User: A phenylalanine in a target loop sits among my nanobody's aromatic side chains. The target is a winged helix-turn-helix domain-containing protein from a Nanoarchaeota archaeon.

Target: MIKHPELISFILRAKNRKRILSLLEKEYKLPAQLMKETGMYKSHVSRTLKELKDKRLIACKNPDDHTFRFYTLTKKGKVILKEVKEELV

Starting nanobody: QVQLQESGGGLVQPGGSLRLSCAASGRTSSRYYTSWFRQAPGKEREFVATASSDMRSIFYADSVQGRFTVSRDNAKNTVYLQMNSLKPEDTAVYYCAIYDFLSSTSLETYWGQGTQVTVSS

Computed backbone of the complex, before any changes:
Amino acid sequence: MIKHPELISFILRAKNRKRILSLLEKEYKLPAQLMKETGMYKSHVSRTLKELKDKRLIACKNPDDHTFRFYTLTKKGKVILKEVKEELV
Amino acid sequence: QVQLQESGGGLVQPGGSLRLSCAASGRTSSRYYTSWFRQAPGKEREFVATASSDMRSIFYADSVQGRFTVSRDNAKNTVYLQMNSLKPEDTAVYYCAIYDFLSSTSLETYWGQGTQVTVSS
Repeated sequence: MIKHPELISFILRAKNRKRILSLLEKEYKLPAQLMKETGMYKSHVSRTLKELKDKRLIACKNPDDHTFRFYTLTKKGKVILKEVKEELV
Repeated sequence: QVQLQESGGGLVQPGGSLRLSCAASGRTSSRYYTSWFRQAPGKEREFVATASSDMRSIFYADSVQGRFTVSRDNAKNTVYLQMNSLKPEDTAVYYCAIYDFLSSTSLETYWGQGTQVTVSS
């Protein structure tokens, strides 16, 4: 049974959304680390992070820091990522 | 280049305290983060705590919140991790790391060699 079909579809429509969620599952990441690990340009990482944050799938741990922003999955993001992985099996 | 040396690890009983040190040498930018990680045998490395070099941004893993405190001695260029109310679950090798931007997209990460903390009755 699919509990969040709209969010699953949102993630699957862009390969980079799932990729960034998966990288954030294991530890906090800075945008510069995500750029290096994905090969994405800064603008693409920034846009993807904003899209995921707007859906409340990720959060910035230290939002007042304008240089070092550490991102992680929210509880919702962990649940949705697990459902995405199960849907593709 | 930045070199990091952790110290202060040891054997302690549950409920005890230890203070770890992370001494940095070499050149950094004016603002960077020093982070603490730990790794127990057979487990993935996990985040413990981090602080900005100006100490204005500090956050902890939930598992250590309220028990561990980060502080800094600017004169010695050393970050401390004060660990109180230690539990057997805190047993691990503790590493410090520095995250420093050399340019807008060039993040350098420097790691120490680790110090062993063992909490055992």

How do they meet?

Advisor: That residue, the target's Phe70, touches binder Tyr33, Phe59 and Tyr99, numbering sequentially along each chain. Binder Arg31 forms a salt bridge with target Asp65. All structures and binding effects here are predictions, as none of these nanobodies has been made or tested.

User: What happens with tyrosine 99 to glutamate and glutamate 108 to tyrosine in the binder's CDR3?

Advisor: Predicted affinity falls sharply. Tyr99 rests against target Phe70, Glu108 has no steady partner, and the candidate cannot be placed reliably. A charge beside that ring may be costly, but the mutations are not separated.

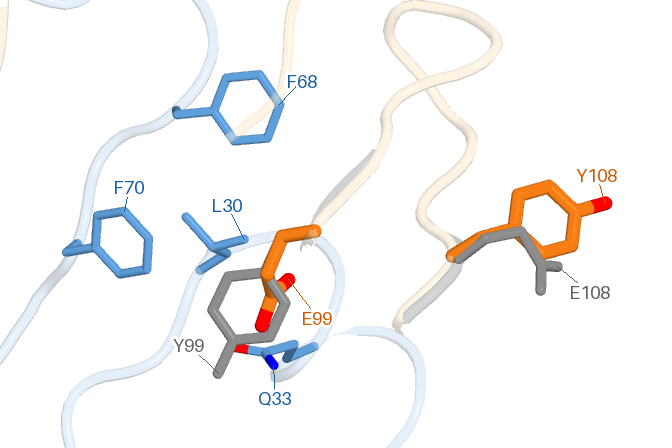
Tyrosine 99 to glutamate and glutamate 108 to tyrosine, overlaid on the earlier pose, with old side chains gray, new ones orange and target residues, including Phe70, blue. In every panel, a dashed line is a polar contact in that particular model; a bond that most other predictions lack is treated as absent in the text.

User: And serine 57 to lysine, in CDR2?

Advisor: It is predicted to be harmful. Serine only grazes target Asn62, yet lysine leaves the pose uncertain, perhaps for lack of room.

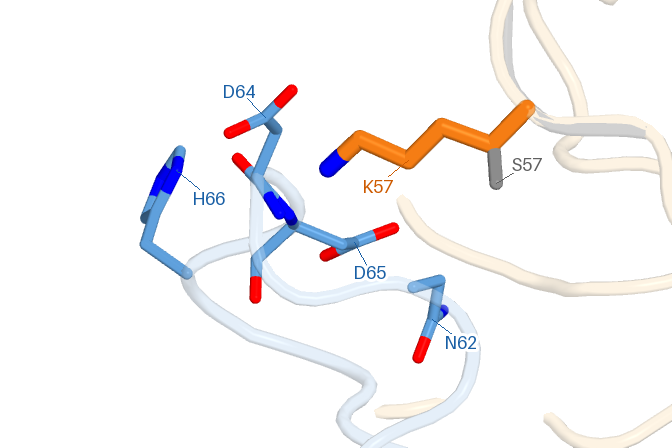
Serine 57 to lysine on the earlier pose, near target Asn62 and Asp65.

User: Tyrosine 33 to phenylalanine in CDR1, with leucine 107 to valine in CDR3?

Advisor: This candidate ranks worse, with no dependable pose. Tyr33 hydrogen-bonds to target Asn62 and Asp65, while Leu107 touches target Leu30 and Gln33. Removing the hydroxyl or shortening the leucine could be responsible.

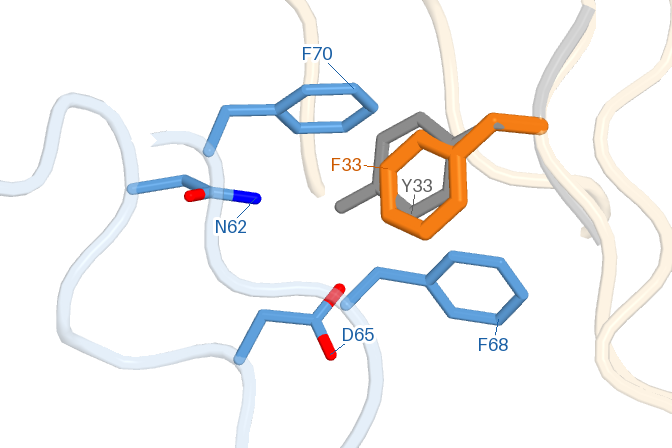
Tyrosine 33 to phenylalanine on the earlier pose, near target Asn62 and Asp65.

User: What about tyrosine 33 to arginine with phenylalanine 101 to asparagine?

Advisor: That is expected to be a weaker binder, and its placement is unclear. Tyr33 and CDR3's Phe101 both lean on target Phe68, which polar replacements probably cover poorly.

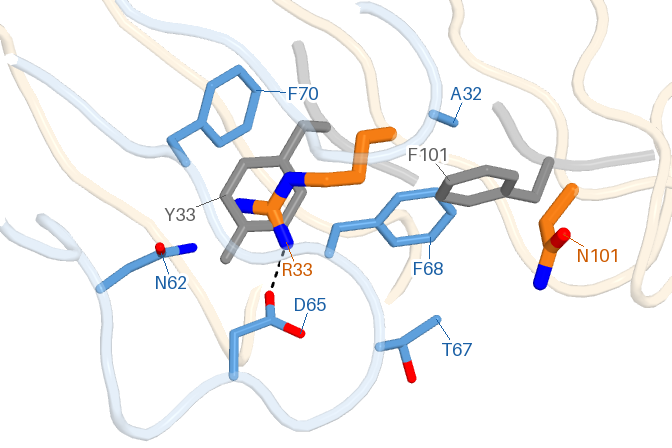
Tyrosine 33 to arginine and phenylalanine 101 to asparagine, with target Phe68 and Phe70.

User: Tyrosine 33 to serine alone?

Advisor: It ranks far worse, and no convincing pose emerges. Serine is probably too short to cover target Phe68 and Phe70 or reach tyrosine's hydrogen-bond partners. The starting nanobody remains the best design so far.

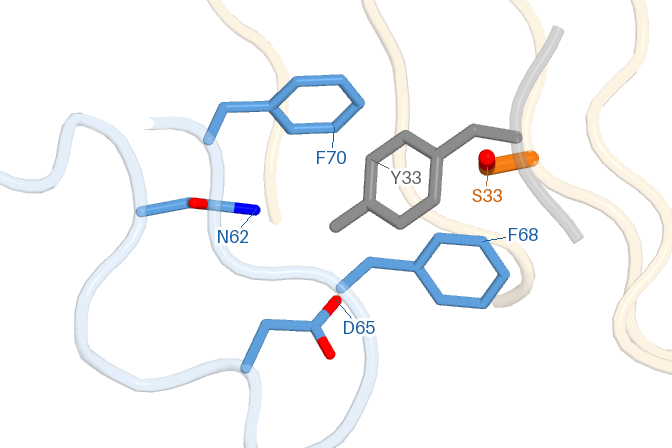
Tyrosine 33 to serine on the earlier pose, near target Phe68 and Phe70.

User: Tyrosine 33 to leucine, with aspartate 54 to asparagine in CDR2?

Advisor: Predicted affinity rises, making this the best design so far. Leu33 gives up tyrosine's hydrogen bonds but keeps target Phe68 and Phe70 and adds Leu30. Asn54 reaches target Phe68, where aspartate had no steady contact.

The pose shifts: binder Phe47, Thr50 and Ser52 gain target Glu27, Phe70 and Phe68 respectively, while binder Tyr99, Phe101 and Leu107 lose target Phe70, Phe68 and Leu30. Leucine may fit this hydrophobic patch better, and asparagine may ease repulsion from target Asp65. Both carry forward, with the credit unresolved.

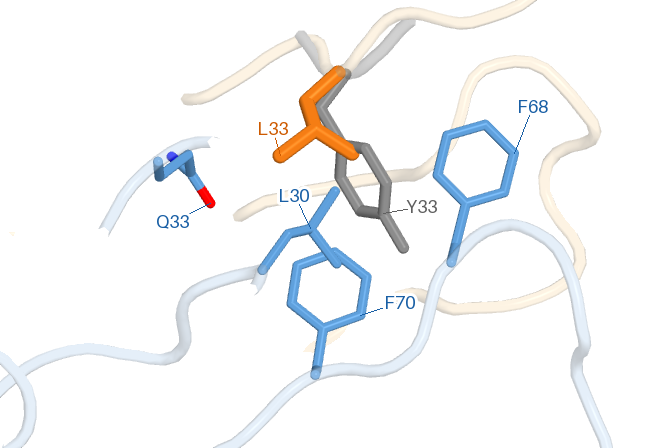
Tyrosine 33 to leucine, with the old binder on the new pose, near target Leu30, Phe68 and Phe70.

User: From there, leucine 33 to arginine and aspartate 100 to leucine?

Advisor: The pair is predicted to be very harmful, leaving no reliable pose. Asp100 in CDR3 has no steady target partner, so the likelier cause is a charge replacing Leu33 in the hydrophobic patch.

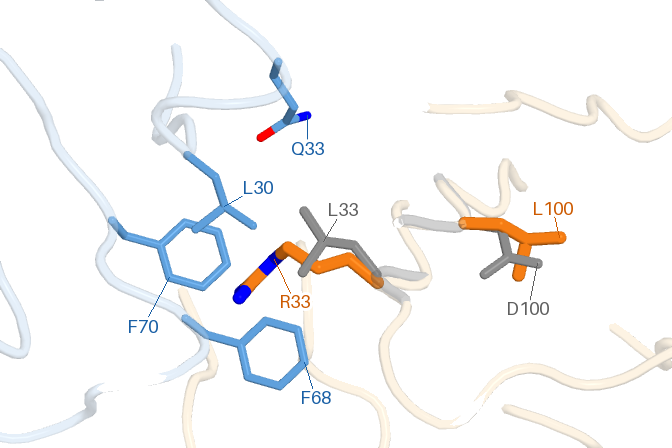
Leucine 33 to arginine and aspartate 100 to leucine on the earlier pose, with target Leu30, Phe68 and Phe70.

User: Phenylalanine 101 to tyrosine and serine 104 to isoleucine, both in CDR3?

Advisor: They are predicted to weaken binding. Tyr101 keeps phenylalanine's contacts with target Leu30 and Ala32, Ile104 newly reaches target Lys42, and binder Thr105 gains target Met35. These added contacts do not explain the decline.

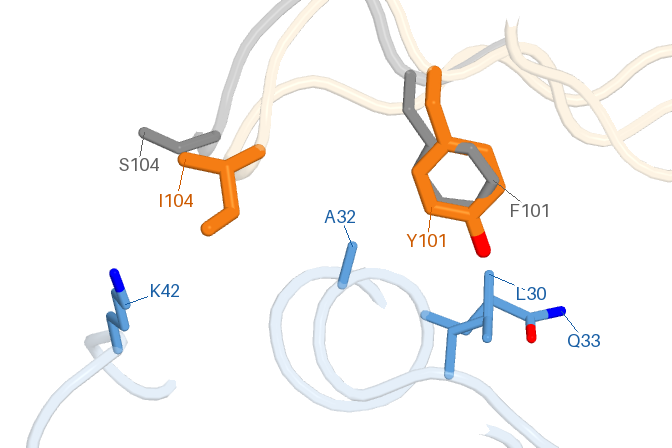
Phenylalanine 101 to tyrosine and serine 104 to isoleucine, with target Leu30, Ala32 and Lys42.

User: Leucine 33 to phenylalanine with serine 104 to glycine?

Advisor: This candidate ranks far worse and cannot be positioned with confidence. The ring may crowd leucine's place against target Leu30, Phe68 and Phe70. Ser104 has no steady contact, though glycine could loosen its loop.

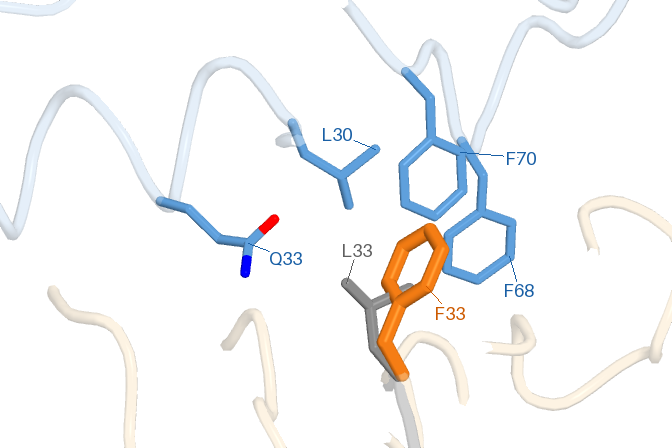
Leucine 33 to phenylalanine on the earlier pose, near target Leu30, Phe68 and Phe70.

User: What if leucine 33 to phenylalanine comes with threonine 28 to isoleucine, in CDR1?

Advisor: Predicted affinity falls. Neither residue at binder position 28 engages the target steadily, and Phe33 keeps the target's Phe68 and Phe70 but loses Leu30. The pose shifts, parting binder Asn54, Ser57 and Leu107 from target Phe68, Phe70 and Lys36 respectively, which suggests the ring fits awkwardly.

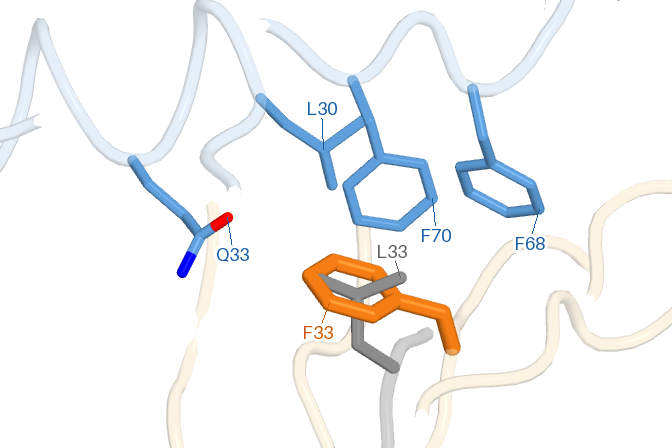
Leucine 33 to phenylalanine, with target Leu30, Phe68 and Phe70.

User: Serine 57 to arginine and tyrosine 99 to isoleucine?

Advisor: A much weaker binder is expected, with an unresolved pose. In the best design so far, Ser57 hydrogen-bonds to target Asn62 and Asp65 and touches Phe70, while Tyr99 merely brushes target Gln33. Arginine, like lysine earlier, may be too long here, though isoleucine could contribute.

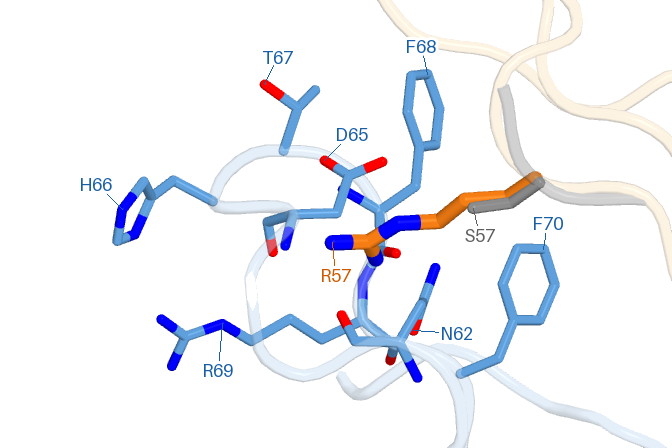
Serine 57 to arginine on the earlier pose, near target Asn62, Asp65 and Phe70.

User: Arginine 31 to isoleucine with leucine 33 to phenylalanine?

Advisor: This CDR1 pair ranks worse. The nanobody sits differently: position 31 trades target Thr67 for Tyr28, and position 33 keeps target Phe70 but exchanges Leu30 and Phe68 for Tyr28. Phenylalanine is again a suspect, though not isolated.

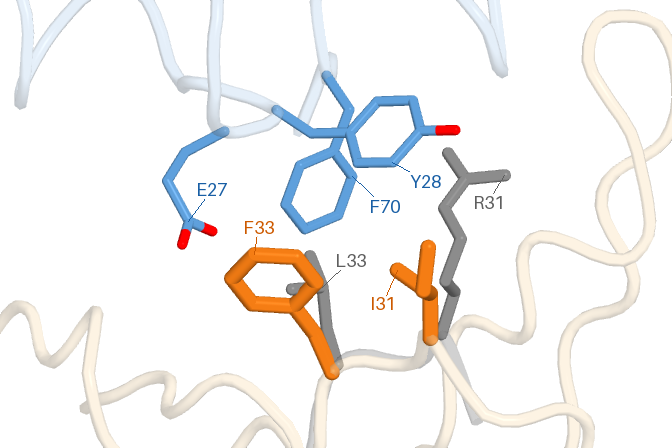
Arginine 31 to isoleucine and leucine 33 to phenylalanine, with the old binder on the new pose, near target Tyr28 and Phe70.

User: Phenylalanine 101 to tryptophan and leucine 107 to phenylalanine?

Advisor: They are predicted to be harmful. Position 101 still meets target Leu30 and Ala32, and position 107 still meets target Gln33 and Lys36, keeping its backbone hydrogen bond to the lysine. The larger rings gain no partners, and the contacts leave the loss unexplained.

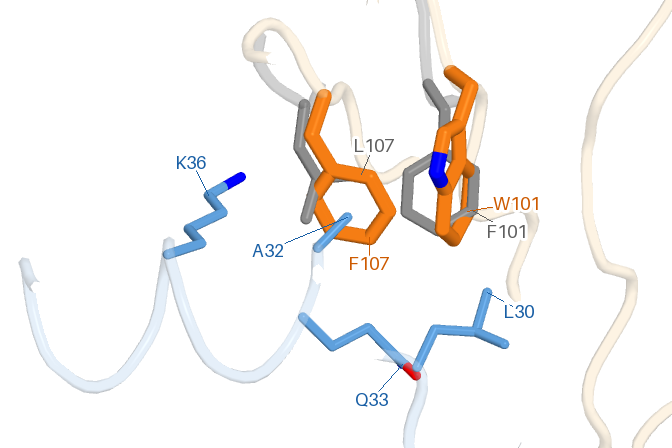
Phenylalanine 101 to tryptophan and leucine 107 to phenylalanine, with target Leu30, Ala32, Gln33 and Lys36.

User: Serine 52 to alanine in CDR2, with threonine 105 to aspartate in CDR3?

Advisor: The pair is predicted to be helpful and joins the best design so far. Ala52 touches target Phe68 as serine did, and Asp105 just grazes target Lys42, where threonine had no steady partner. Shedding a hydroxyl beside the ring or adding a weak charge attraction could account for it.

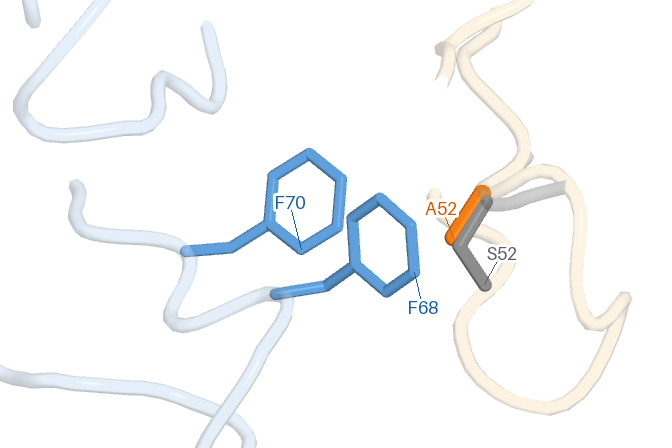
Serine 52 to alanine, with target Phe68 and Phe70.

User: Phenylalanine 101 to leucine?

Advisor: This mutation is predicted to strengthen binding and carries forward. Leu101 keeps target Leu30 and swaps Ala32 for Phe68, while binder Leu107 picks up that alanine. A smaller, branched hydrophobic side chain seems to fit better than a ring.

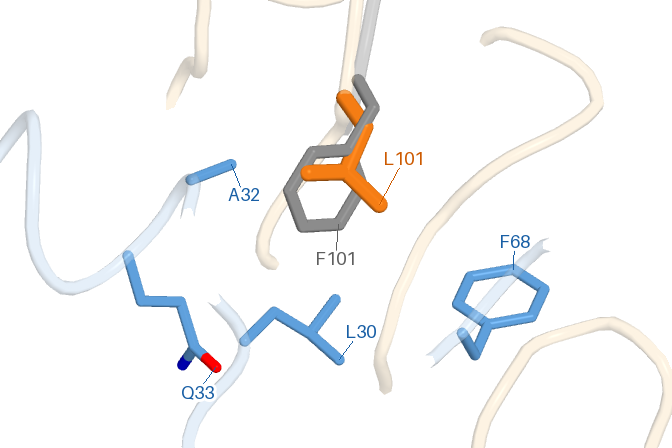
Phenylalanine 101 to leucine, with target Leu30, Ala32 and Phe68.

User: Threonine 50 to valine and serine 53 to glutamate, in CDR2?

Advisor: Predicted affinity falls steeply, and the pose becomes doubtful. Thr50 lies against target Phe70, and Ser53 skims target Phe68. Valine is about threonine's size, so glutamate's charge near the ring may be the problem, although the lost hydroxyls could matter.

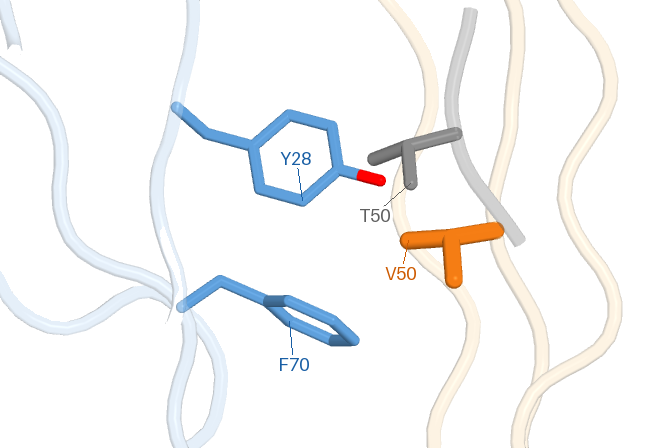
Threonine 50 to valine, with target Tyr28 and Phe70.

User: Arginine 31 to valine and asparagine 54 to lysine?

Advisor: This candidate ranks far worse, without a trustworthy pose. Arg31 touches target Thr67, while Asn54 hydrogen-bonds to target Asp65 and rests on Phe68. Lysine may not reproduce that geometry despite its complementary charge, or valine may be responsible.

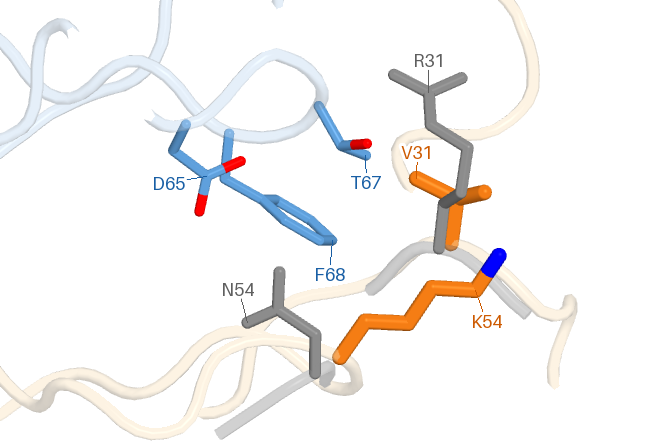
Arginine 31 to valine and asparagine 54 to lysine on the earlier pose, near target Asp65, Thr67 and Phe68.

User: Which design is best overall?

Advisor: The one combining tyrosine 33 to leucine, serine 52 to alanine, aspartate 54 to asparagine, phenylalanine 101 to leucine and threonine 105 to aspartate. It ranks far better than the start, and its interface is predicted with moderate confidence.

Its sequence: QVQLQESGGGLVQPGGSLRLSCAASGRTSSRYLTSWFRQAPGKEREFVATAASNMRSIFYADSVQGRFTVSRDNAKNTVYLQMNSLKPEDTAVYYCAIYDLLSSDSLETYWGQGTQVTVSS

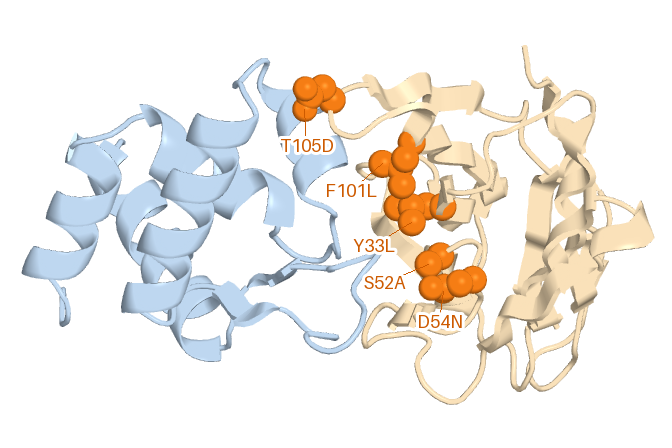
The final complex, with the target pale blue, the binder pale orange and side chains that differ from the start as orange spheres.

User: So what does this target want from a binder?

Advisor: The predictions favor compact hydrophobic side chains over the target's Leu30, Phe68 and Phe70: binder Leu33 and Leu101, supported by Ala52 and Thr50. Beside that patch, they favor small, neutral hydrogen-bonding residues, with binder Ser57 meeting target Asn62 and Asp65, and Asn54 meeting the same aspartate. Binder Phe47 and Phe59, never varied, cover target Tyr28, while Leu107 lies against the target helix at Ala32, Gln33 and Lys36.

They disfavor serine, arginine or phenylalanine at binder position 33, long positive side chains at 57 and aromatic rings at 101. Candidates adding charge at 53, 54 or 99 also fare poorly. Most of these lessons come from paired mutations, and among the gains only Leu101 is isolated.